The target is the C-terminal domain-containing portion of a SoFic-like adenylyltransferase from Gracilimonas. The site is a long, mostly helical surface where hydrophobic side chains lie among charged and polar ones, and the binder is an 81-residue miniprotein with three helices. Nothing here comes from an experiment: every structure and every outcome is computed.

Target sequence: MISHKPEYYSLLRGVTEQQDWEPWLIFMLKAVEVTAEKTMKRIDDIRILLDEILEEAKHKLPDRVYSKELIELLFEQPYCKVKFLVDRNLAKRQTAADYLKELERAGILKSKQVGREMLYLNTRLYELLSS

Starting binder: HELERRVKALKEEVERAEELWEKNKDNPLLEDIAKKMYYPFKPILEAVEAVLKGEGSHETLLKSLKEAAEDFFEFADEFNQ

Each step edits the reference, meaning the best design so far. Edited positions always belong to the binder.

## Step 1: Aromatics on the first helix

With tryptophan in place of both Leu3 and Arg6, and tyrosine in place of Glu13, the predicted binding verdict is strongly unfavorable. Leu3 touches target Glu22, Leu25 and Ile26, whereas Trp3 keeps only Leu25. Trp6 stays against target Leu29 and Lys30 but cannot make arginine's salt bridge to Glu33. These losses probably outweigh Tyr13's added contact with target Met40.

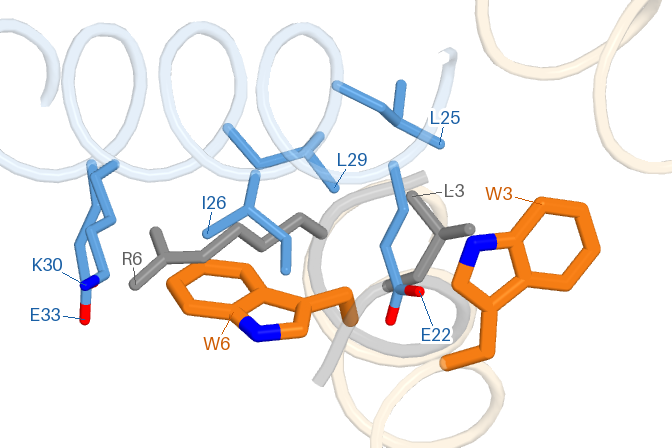
Tryptophan in place of Arg6 and Leu3 near target Glu22, Leu25, Ile26 and Glu33, with old side chains gray, new ones orange and target residues blue. Dashes in these pictures mark polar contacts in a single prediction; some don't hold up in repeat predictions, and the text doesn't count them.

## Step 2: Positions 30, 69, 72 and 80

Glutamine in place of Leu30 and Asn80, glycine in place of Ala69 and tyrosine in place of Phe72 give much weaker computed binding. The model finds no reliable arrangement, so there are no new contacts to read. In the reference, Leu30 meets target Ile43 and Ile46, and Phe72 covers Ala31 and Val32. Polar groups may suit these greasy patches poorly, and glycine tends to loosen helices.

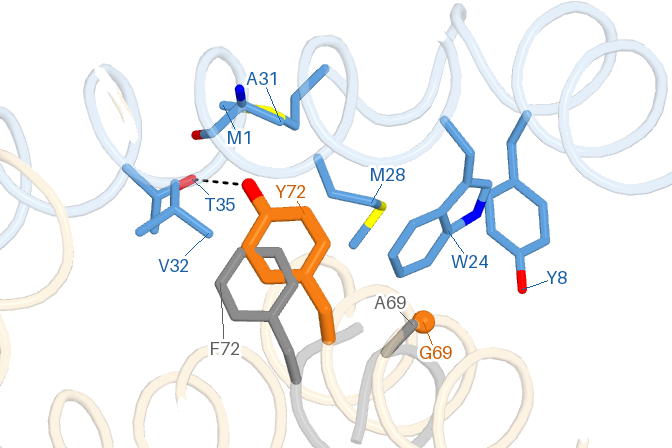
Tyrosine in place of Phe72 and glycine in place of Ala69, with target Tyr8, Met28, Ala31 and Val32.

## Step 3: Along the third helix

With phenylalanine in place of Leu65, serine in place of Ala69, tyrosine in place of Phe73 and glutamate in place of Gln81, the complex is predicted to form about as readily. Phe65 adds target Met28, and the small Ser69 hydrogen-bonds to target Tyr8. Tyr73 trades target Ile2 and Ala31 for Lys5, while Glu81 makes no lasting contact. Gains and losses seem to cancel.

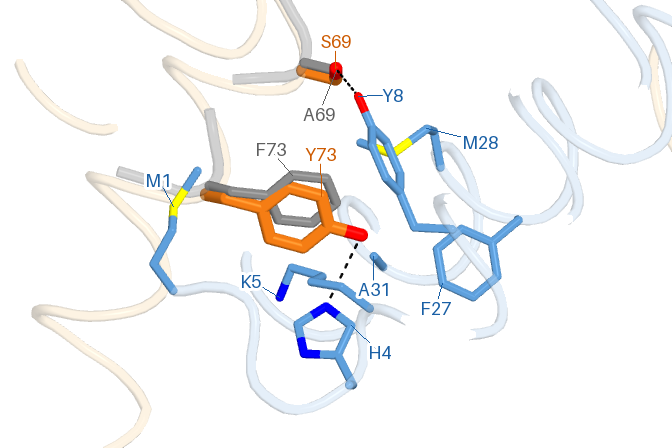
Tyrosine in place of Phe73 and serine in place of Ala69, with target Lys5, Tyr8, Met28 and Ala31.

## Step 4: Positions 16, 27, 30 and 69

A variant with leucine in place of Arg16, glutamine in place of Asn27, phenylalanine in place of Leu30 and arginine in place of Ala69 is expected to bind far less tightly. Its placement on the target is uncertain. Ala69 sits against target Tyr8 and Met28, where a long, charged arginine may not fit, but the other edits could also contribute.

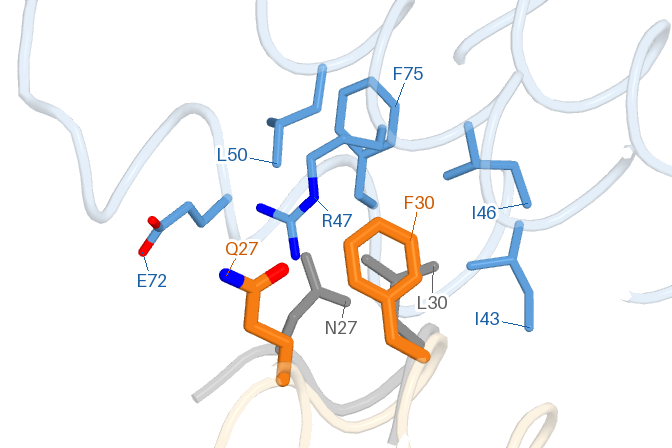
Phenylalanine in place of Leu30 and glutamine in place of Asn27, with target Ile43, Ile46, Arg47 and Phe75.

## Step 5: Positions 23, 27 and 72

With glutamate in place of Lys23, histidine in place of Asn27 and leucine in place of Phe72, predicted binding parallels the reference. Glu23 removes a positive charge near target Arg47 without forming a salt bridge, and His27 only grazes the target. Leu72 keeps phenylalanine's partners, target Ala31, Val32 and Thr35, suggesting that a ring is not essential there.

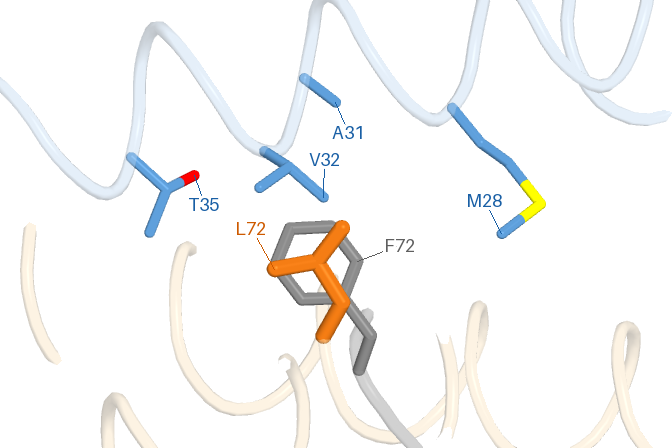
Leucine in place of Phe72, with target Ala31, Val32 and Thr35.

## Step 6: Edits on all three helices

For alanine in place of Arg16, phenylalanine in place of Leu29, arginine in place of His58 and glutamate in place of Lys66, the modelled verdict is heavily unfavorable. No dependable complex emerges to explain it. All of the original residues touch the target, notably Leu29 against target Leu125 and Leu129, and His58, which lies against target Trp21 and hydrogen-bonds to the backbone of Val15.

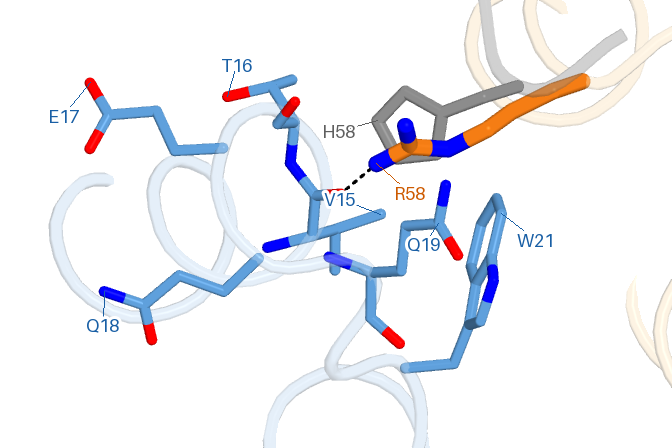
Arginine in place of His58, with target Val15, Gln19 and Trp21.

## Step 7: Positions 3, 13, 16 and 66

Isoleucine in place of Leu3 and Arg16, tyrosine in place of Glu13 and glutamine in place of Lys66 give tighter computed binding. Ile3 preserves leucine's contacts. Tyr13 extends from target Ala36 to Met40 and hydrogen-bonds to Thr39. Ile16 still meets target Met40, and Gln66 still meets target Leu12. Uncharged side chains plausibly suit those hydrophobic partners better, though no edit is tested alone. All four carry forward into the new reference.

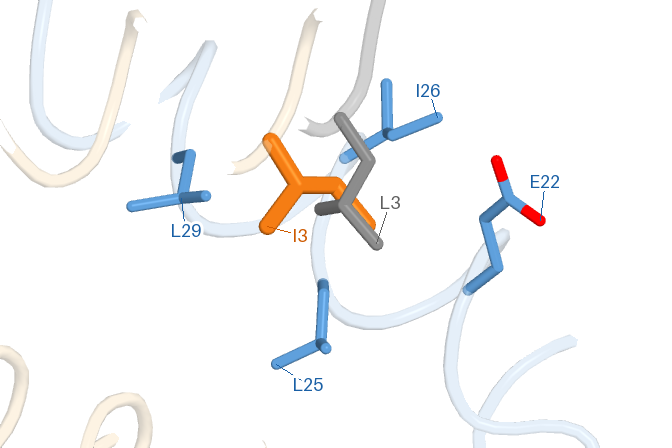
Isoleucine in place of Leu3, with target Glu22, Leu25 and Ile26.

## Step 8: Two arginines and a glycine

With arginine in place of Leu20 and Met37, and glycine in place of Asp77, the complex is predicted to form far less readily. Arg20 gains a salt bridge to target Asp44 but gives up Ile43. Arg37 presses against target Thr39, and Gly77 loses target Ile2. The new ion pair apparently cannot pay for lost packing and extra charge beside a hydrophobic patch.

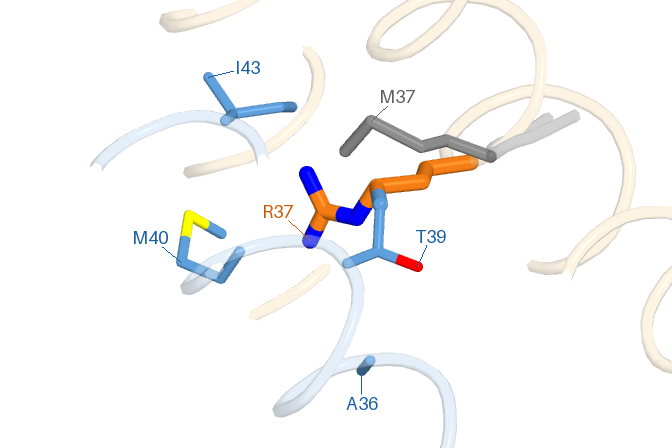
Arginine in place of Met37, with target Thr39, Met40 and Ile43.

## Step 9: Two methionines and an asparagine

The variant with methionine in place of Leu29 and Phe72, and asparagine in place of Asp77, is expected to bind less tightly. Met29 loses target Leu125 and a backbone hydrogen bond to Glu76. Met72 loses target Thr35, and Asn77 only brushes Ile2. Methionine is hydrophobic too, but its flexible, unbranched chain seems to fill these spots less well.

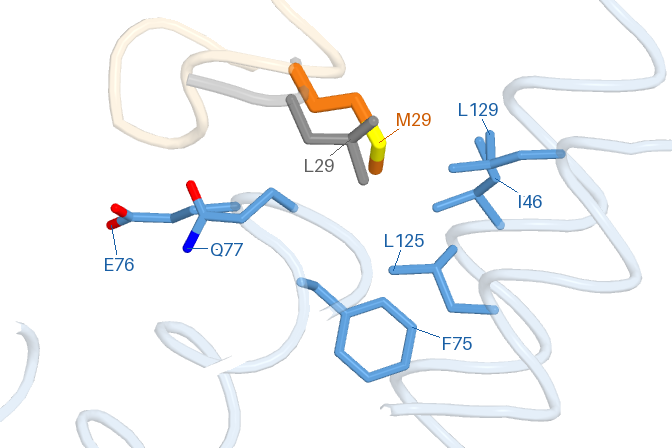
Methionine in place of Leu29, with target Glu76, Leu125 and Leu129.

## Step 10: Aliphatic swaps

With alanine in place of Leu20, leucine in place of Ile33 and isoleucine in place of Ala69, predicted binding falls far short of the reference. Ala20 no longer reaches target Ile43, although Leu33 keeps that contact. Ile69 retains target Met28 but loses Tyr8 despite being larger. Position 69 may simply have little room, which would fit the earlier results with serine and arginine.

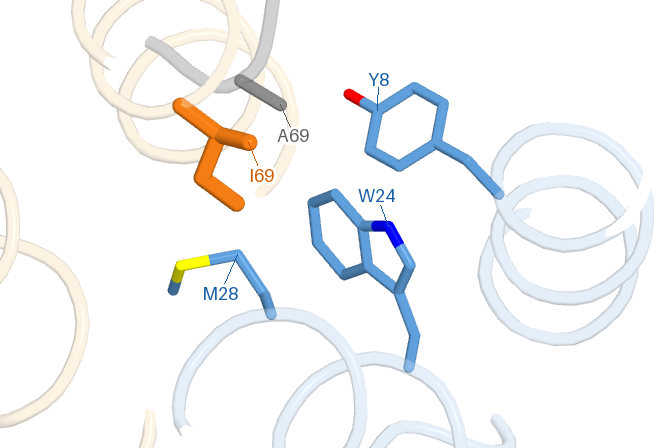
Isoleucine in place of Ala69, with target Tyr8, Trp24 and Met28.

## Step 11: Positions 13, 28 and 58

For phenylalanine in place of Tyr13, lysine in place of Pro28 and methionine in place of His58, the predicted verdict is sharply unfavorable. Phe13 keeps target Ala36 and Met40 but lacks the hydroxyl that bonds to Thr39. Lys28 loses proline's contact with target Glu76. Met58 holds only target Trp21, giving up Gln19 and Val15 along with the backbone hydrogen bond. Each loss could contribute.

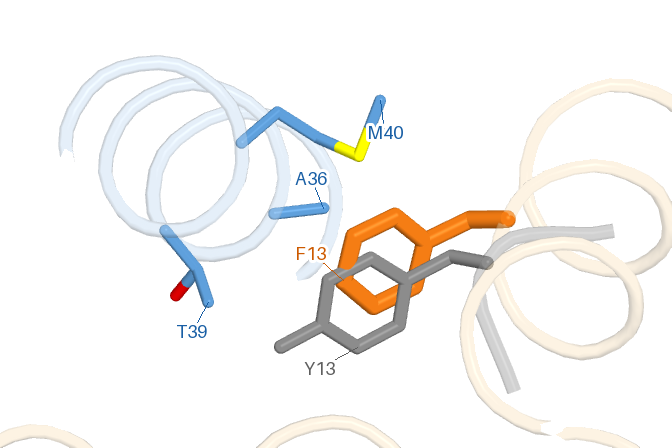
Phenylalanine in place of Tyr13, with target Ala36, Thr39 and Met40.

## Step 12: Three leucines

Methionine in place of Leu20 and Leu65, with phenylalanine in place of Leu30, gives weaker computed binding. Met65 adds target Met28 to its contacts with Trp21 and Trp24. However, Met20 only skims target Ile43, and Phe30 shifts from light contact with target Ile43 and Ile46 to light contact with Leu50. Leucine's shape appears to serve the Ile43 patch better.

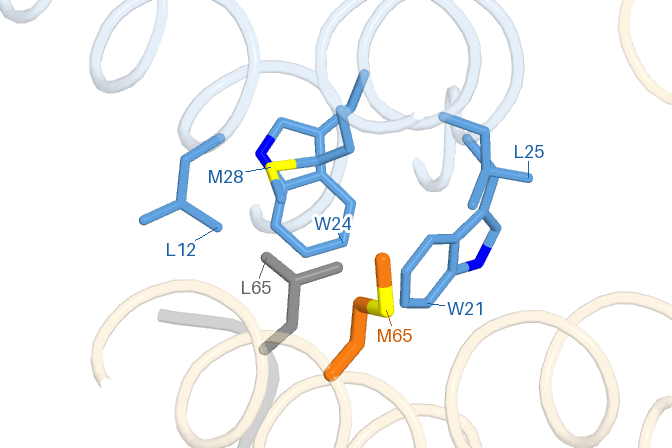
Methionine in place of Leu65, with target Trp21, Trp24 and Met28.

## Step 13: Positions 27, 62 and 80

With leucine in place of Asn27 and Asn80, and lysine in place of Leu62, the complex is predicted to form more readily. Leu27 moves from target Glu76 to Phe75, a natural hydrophobic partner. Lys62 keeps target Val15, Thr16 and Trp21, adds Leu12 and hydrogen-bonds to Thr16, so both its carbon chain and its polar tip find a use. Leu80 trades a hydrogen bond to target Lys38 for packing against Thr35 and Lys38.

Binder Asp26 also gains a salt bridge to target Arg47. Tyr13 loses its bond to target Thr39, which therefore looks dispensable. All three edits enter the reference.

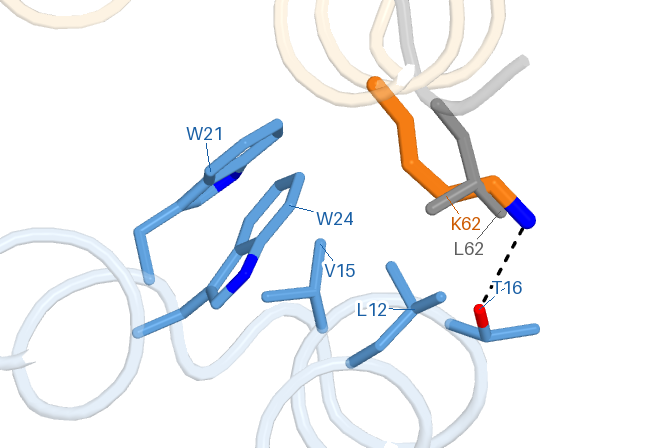
Lysine in place of Leu62, with target Leu12, Val15, Thr16 and Trp21.

## Step 14: Positions 27, 41 and 62

A variant with isoleucine in place of Leu27, arginine in place of Phe41 and tyrosine in place of Lys62 is expected to bind about as tightly. Ile27 swaps target Phe75 for Leu50 and Glu72, and Tyr62 swaps lysine's partners for target Trp24. Arg41 still lies against target Val32 and Ala36 and hydrogen-bonds to Thr35 and the Val32 backbone, which may compensate for the missing ring.

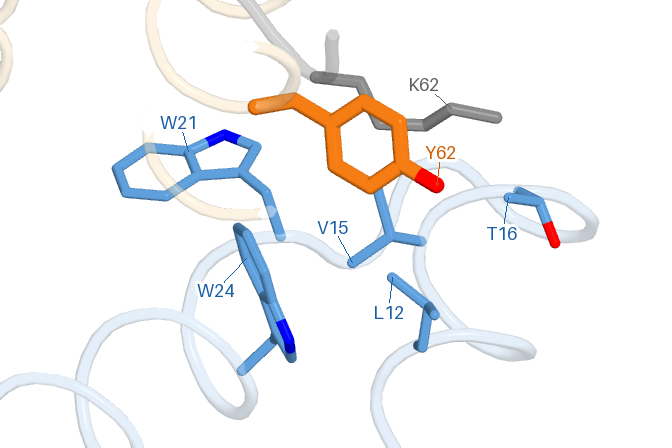
Tyrosine in place of Lys62, with target Thr16, Trp21 and Trp24.

## Step 15: Positions 16, 52 and 80

With valine in place of Ile16, isoleucine in place of Leu52 and phenylalanine in place of Leu80, modelled binding matches the reference. Val16 still reaches target Met40, and position 52 loses only a faint contact. Phe80 leaves target Thr35 and Lys38 for Lys5, Tyr8 and Tyr9, with a backbone hydrogen bond to Ser3. That relocation suggests a mobile helix end.

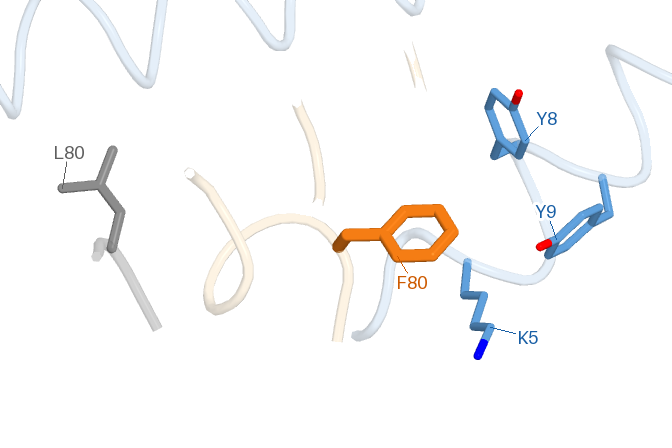
Phenylalanine in place of Leu80, with target Lys5, Tyr8 and Tyr9 and the old binder laid onto the new pose.

## Step 16: Smaller side chains at 41, 58 and 72

For aspartate in place of Phe41, alanine in place of His58 and leucine in place of Phe72, the predicted verdict is unfavorable. Short, charged Asp41 scarcely reaches target Val32 and Ala36. Ala58 loses the bond to target Val15 and only grazes Trp21. Leu72 again preserves its contacts, so the other edits are the likelier causes.

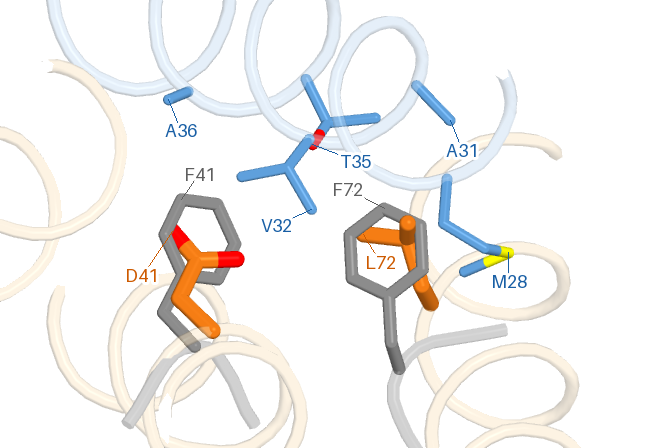
Leucine in place of Phe72 and aspartate in place of Phe41, with target Ala31, Val32, Thr35 and Ala36.

## Step 17: A leucine and two histidines

Leucine in place of Ile3, with histidine in place of Phe75 and Phe79, gives tighter computed binding. Leu3 restores the starting residue and meets the same target Glu22, Leu25 and Ile26. His75 lets go of target Thr35. His79 hydrogen-bonds to target Arg42, where phenylalanine had packing and a backbone bond. Binder Phe73 picks up target Phe27, but the contacts do not clearly explain the gain. These edits are kept.

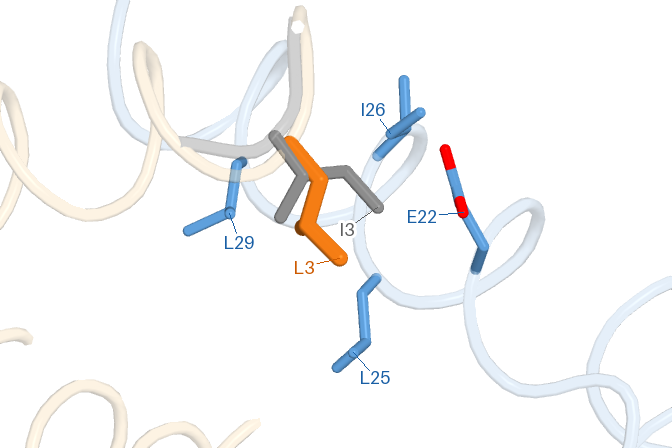
Leucine in place of Ile3, with target Glu22, Leu25 and Ile26.

## Step 18: Positions 2, 6, 23 and 51

With alanine in place of Glu2 and Arg6, tyrosine in place of Lys23 and isoleucine in place of Val51, the complex is predicted to form much less readily. The binder shifts on the target. Ala2 loses target Ile26, and Ala6 trades target Leu29, Lys30 and the Glu33 salt bridge for Leu25. Ile51 loses target Trp21, while Tyr23 remains marginal. Together with step 1, this suggests that Arg6 helps position the first helix.

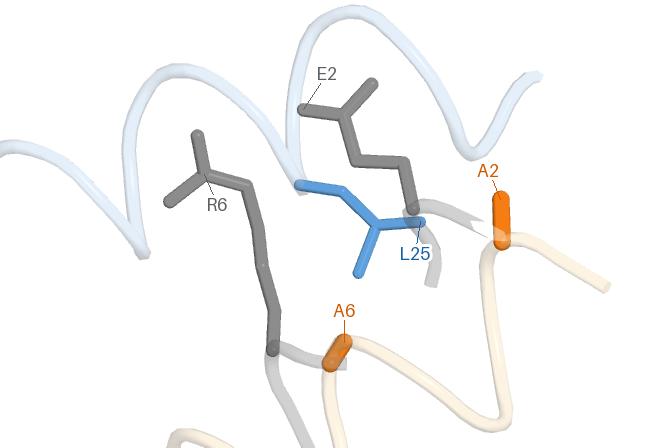
Alanine in place of Arg6 and Glu2, with target Leu25 and the old binder laid onto the new pose.

## Step 19: Positions 41, 58 and 61

The variant with glutamine in place of Phe41, alanine in place of His58 and asparagine in place of Leu61 is expected to bind less tightly. Gln41 keeps target Val32 but loses Thr35 and Ala36. Ala58 hardly meets target Trp21, and Asn61 leaves it altogether. Uncovering that large hydrophobic ring is a plausible cost.

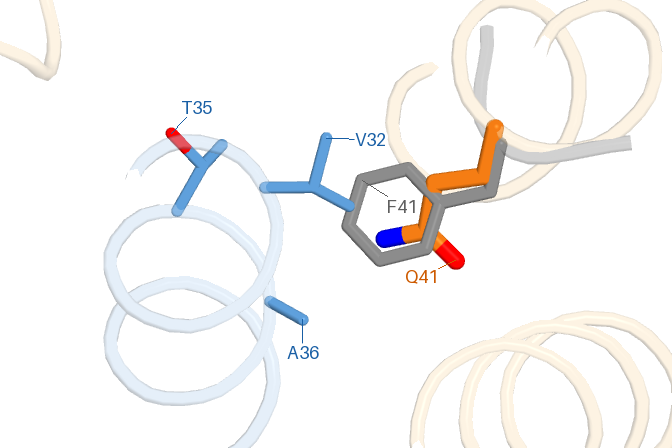
Glutamine in place of Phe41, with target Val32, Thr35 and Ala36.

## What this target wants

The best design is the one from step 17, with a confidently modelled interface and far better predicted binding than the start. It carries Tyr13, Ile16, Leu27, Lys62, Gln66, His75, His79 and Leu80.

Final binder: HELERRVKALKEYVEIAEELWEKNKDLPLLEDIAKKMYYPFKPILEAVEAVLKGEGSHETLKKSLQEAAEDFFEHADEHLQ

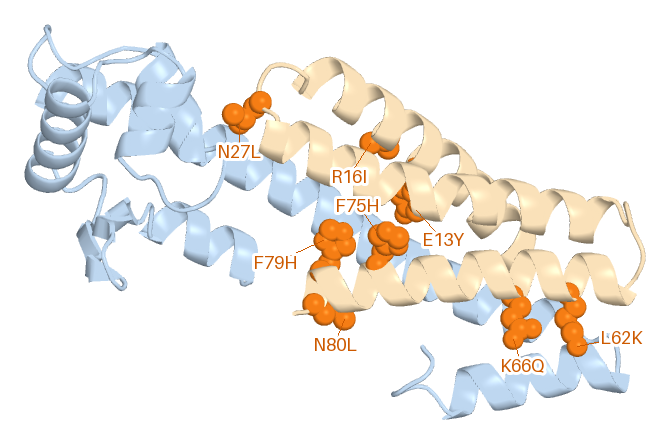
The final complex, with the target pale blue, the binder pale orange and side chains that differ from the start as orange spheres.

Because the edits come in groups, preferences at single positions are inferences. On the first helix, the predictions favor leucine or isoleucine at 3 against target Leu25 and Ile26, Arg6 paired with target Glu33, and Tyr13 with a branched hydrophobic residue at 16 over target Met40. They favor Leu20, Leu30 and Ile33 around target Ile43, and Leu27 and Leu29 against target Phe75 and Leu125, respectively. Position 41 does best with a side chain large enough to span target Val32 to Ala36.

On the third helix, they favor His58, Leu61, Lys62 and a hydrophobic residue at 65 around target Trp21. Alanine or serine fits at 69 beside target Met28, phenylalanine or leucine at 72 over target Val32, and an aromatic ring at 73 by target Tyr8. Polar partners for target Thr16, Arg42 and Arg47 complete the interface.

The predictions argue against bulk at 3 or 69, short polar residues at 41, glycine in the third helix, and replacing Arg6, Leu20, Leu29, Leu30 or His58.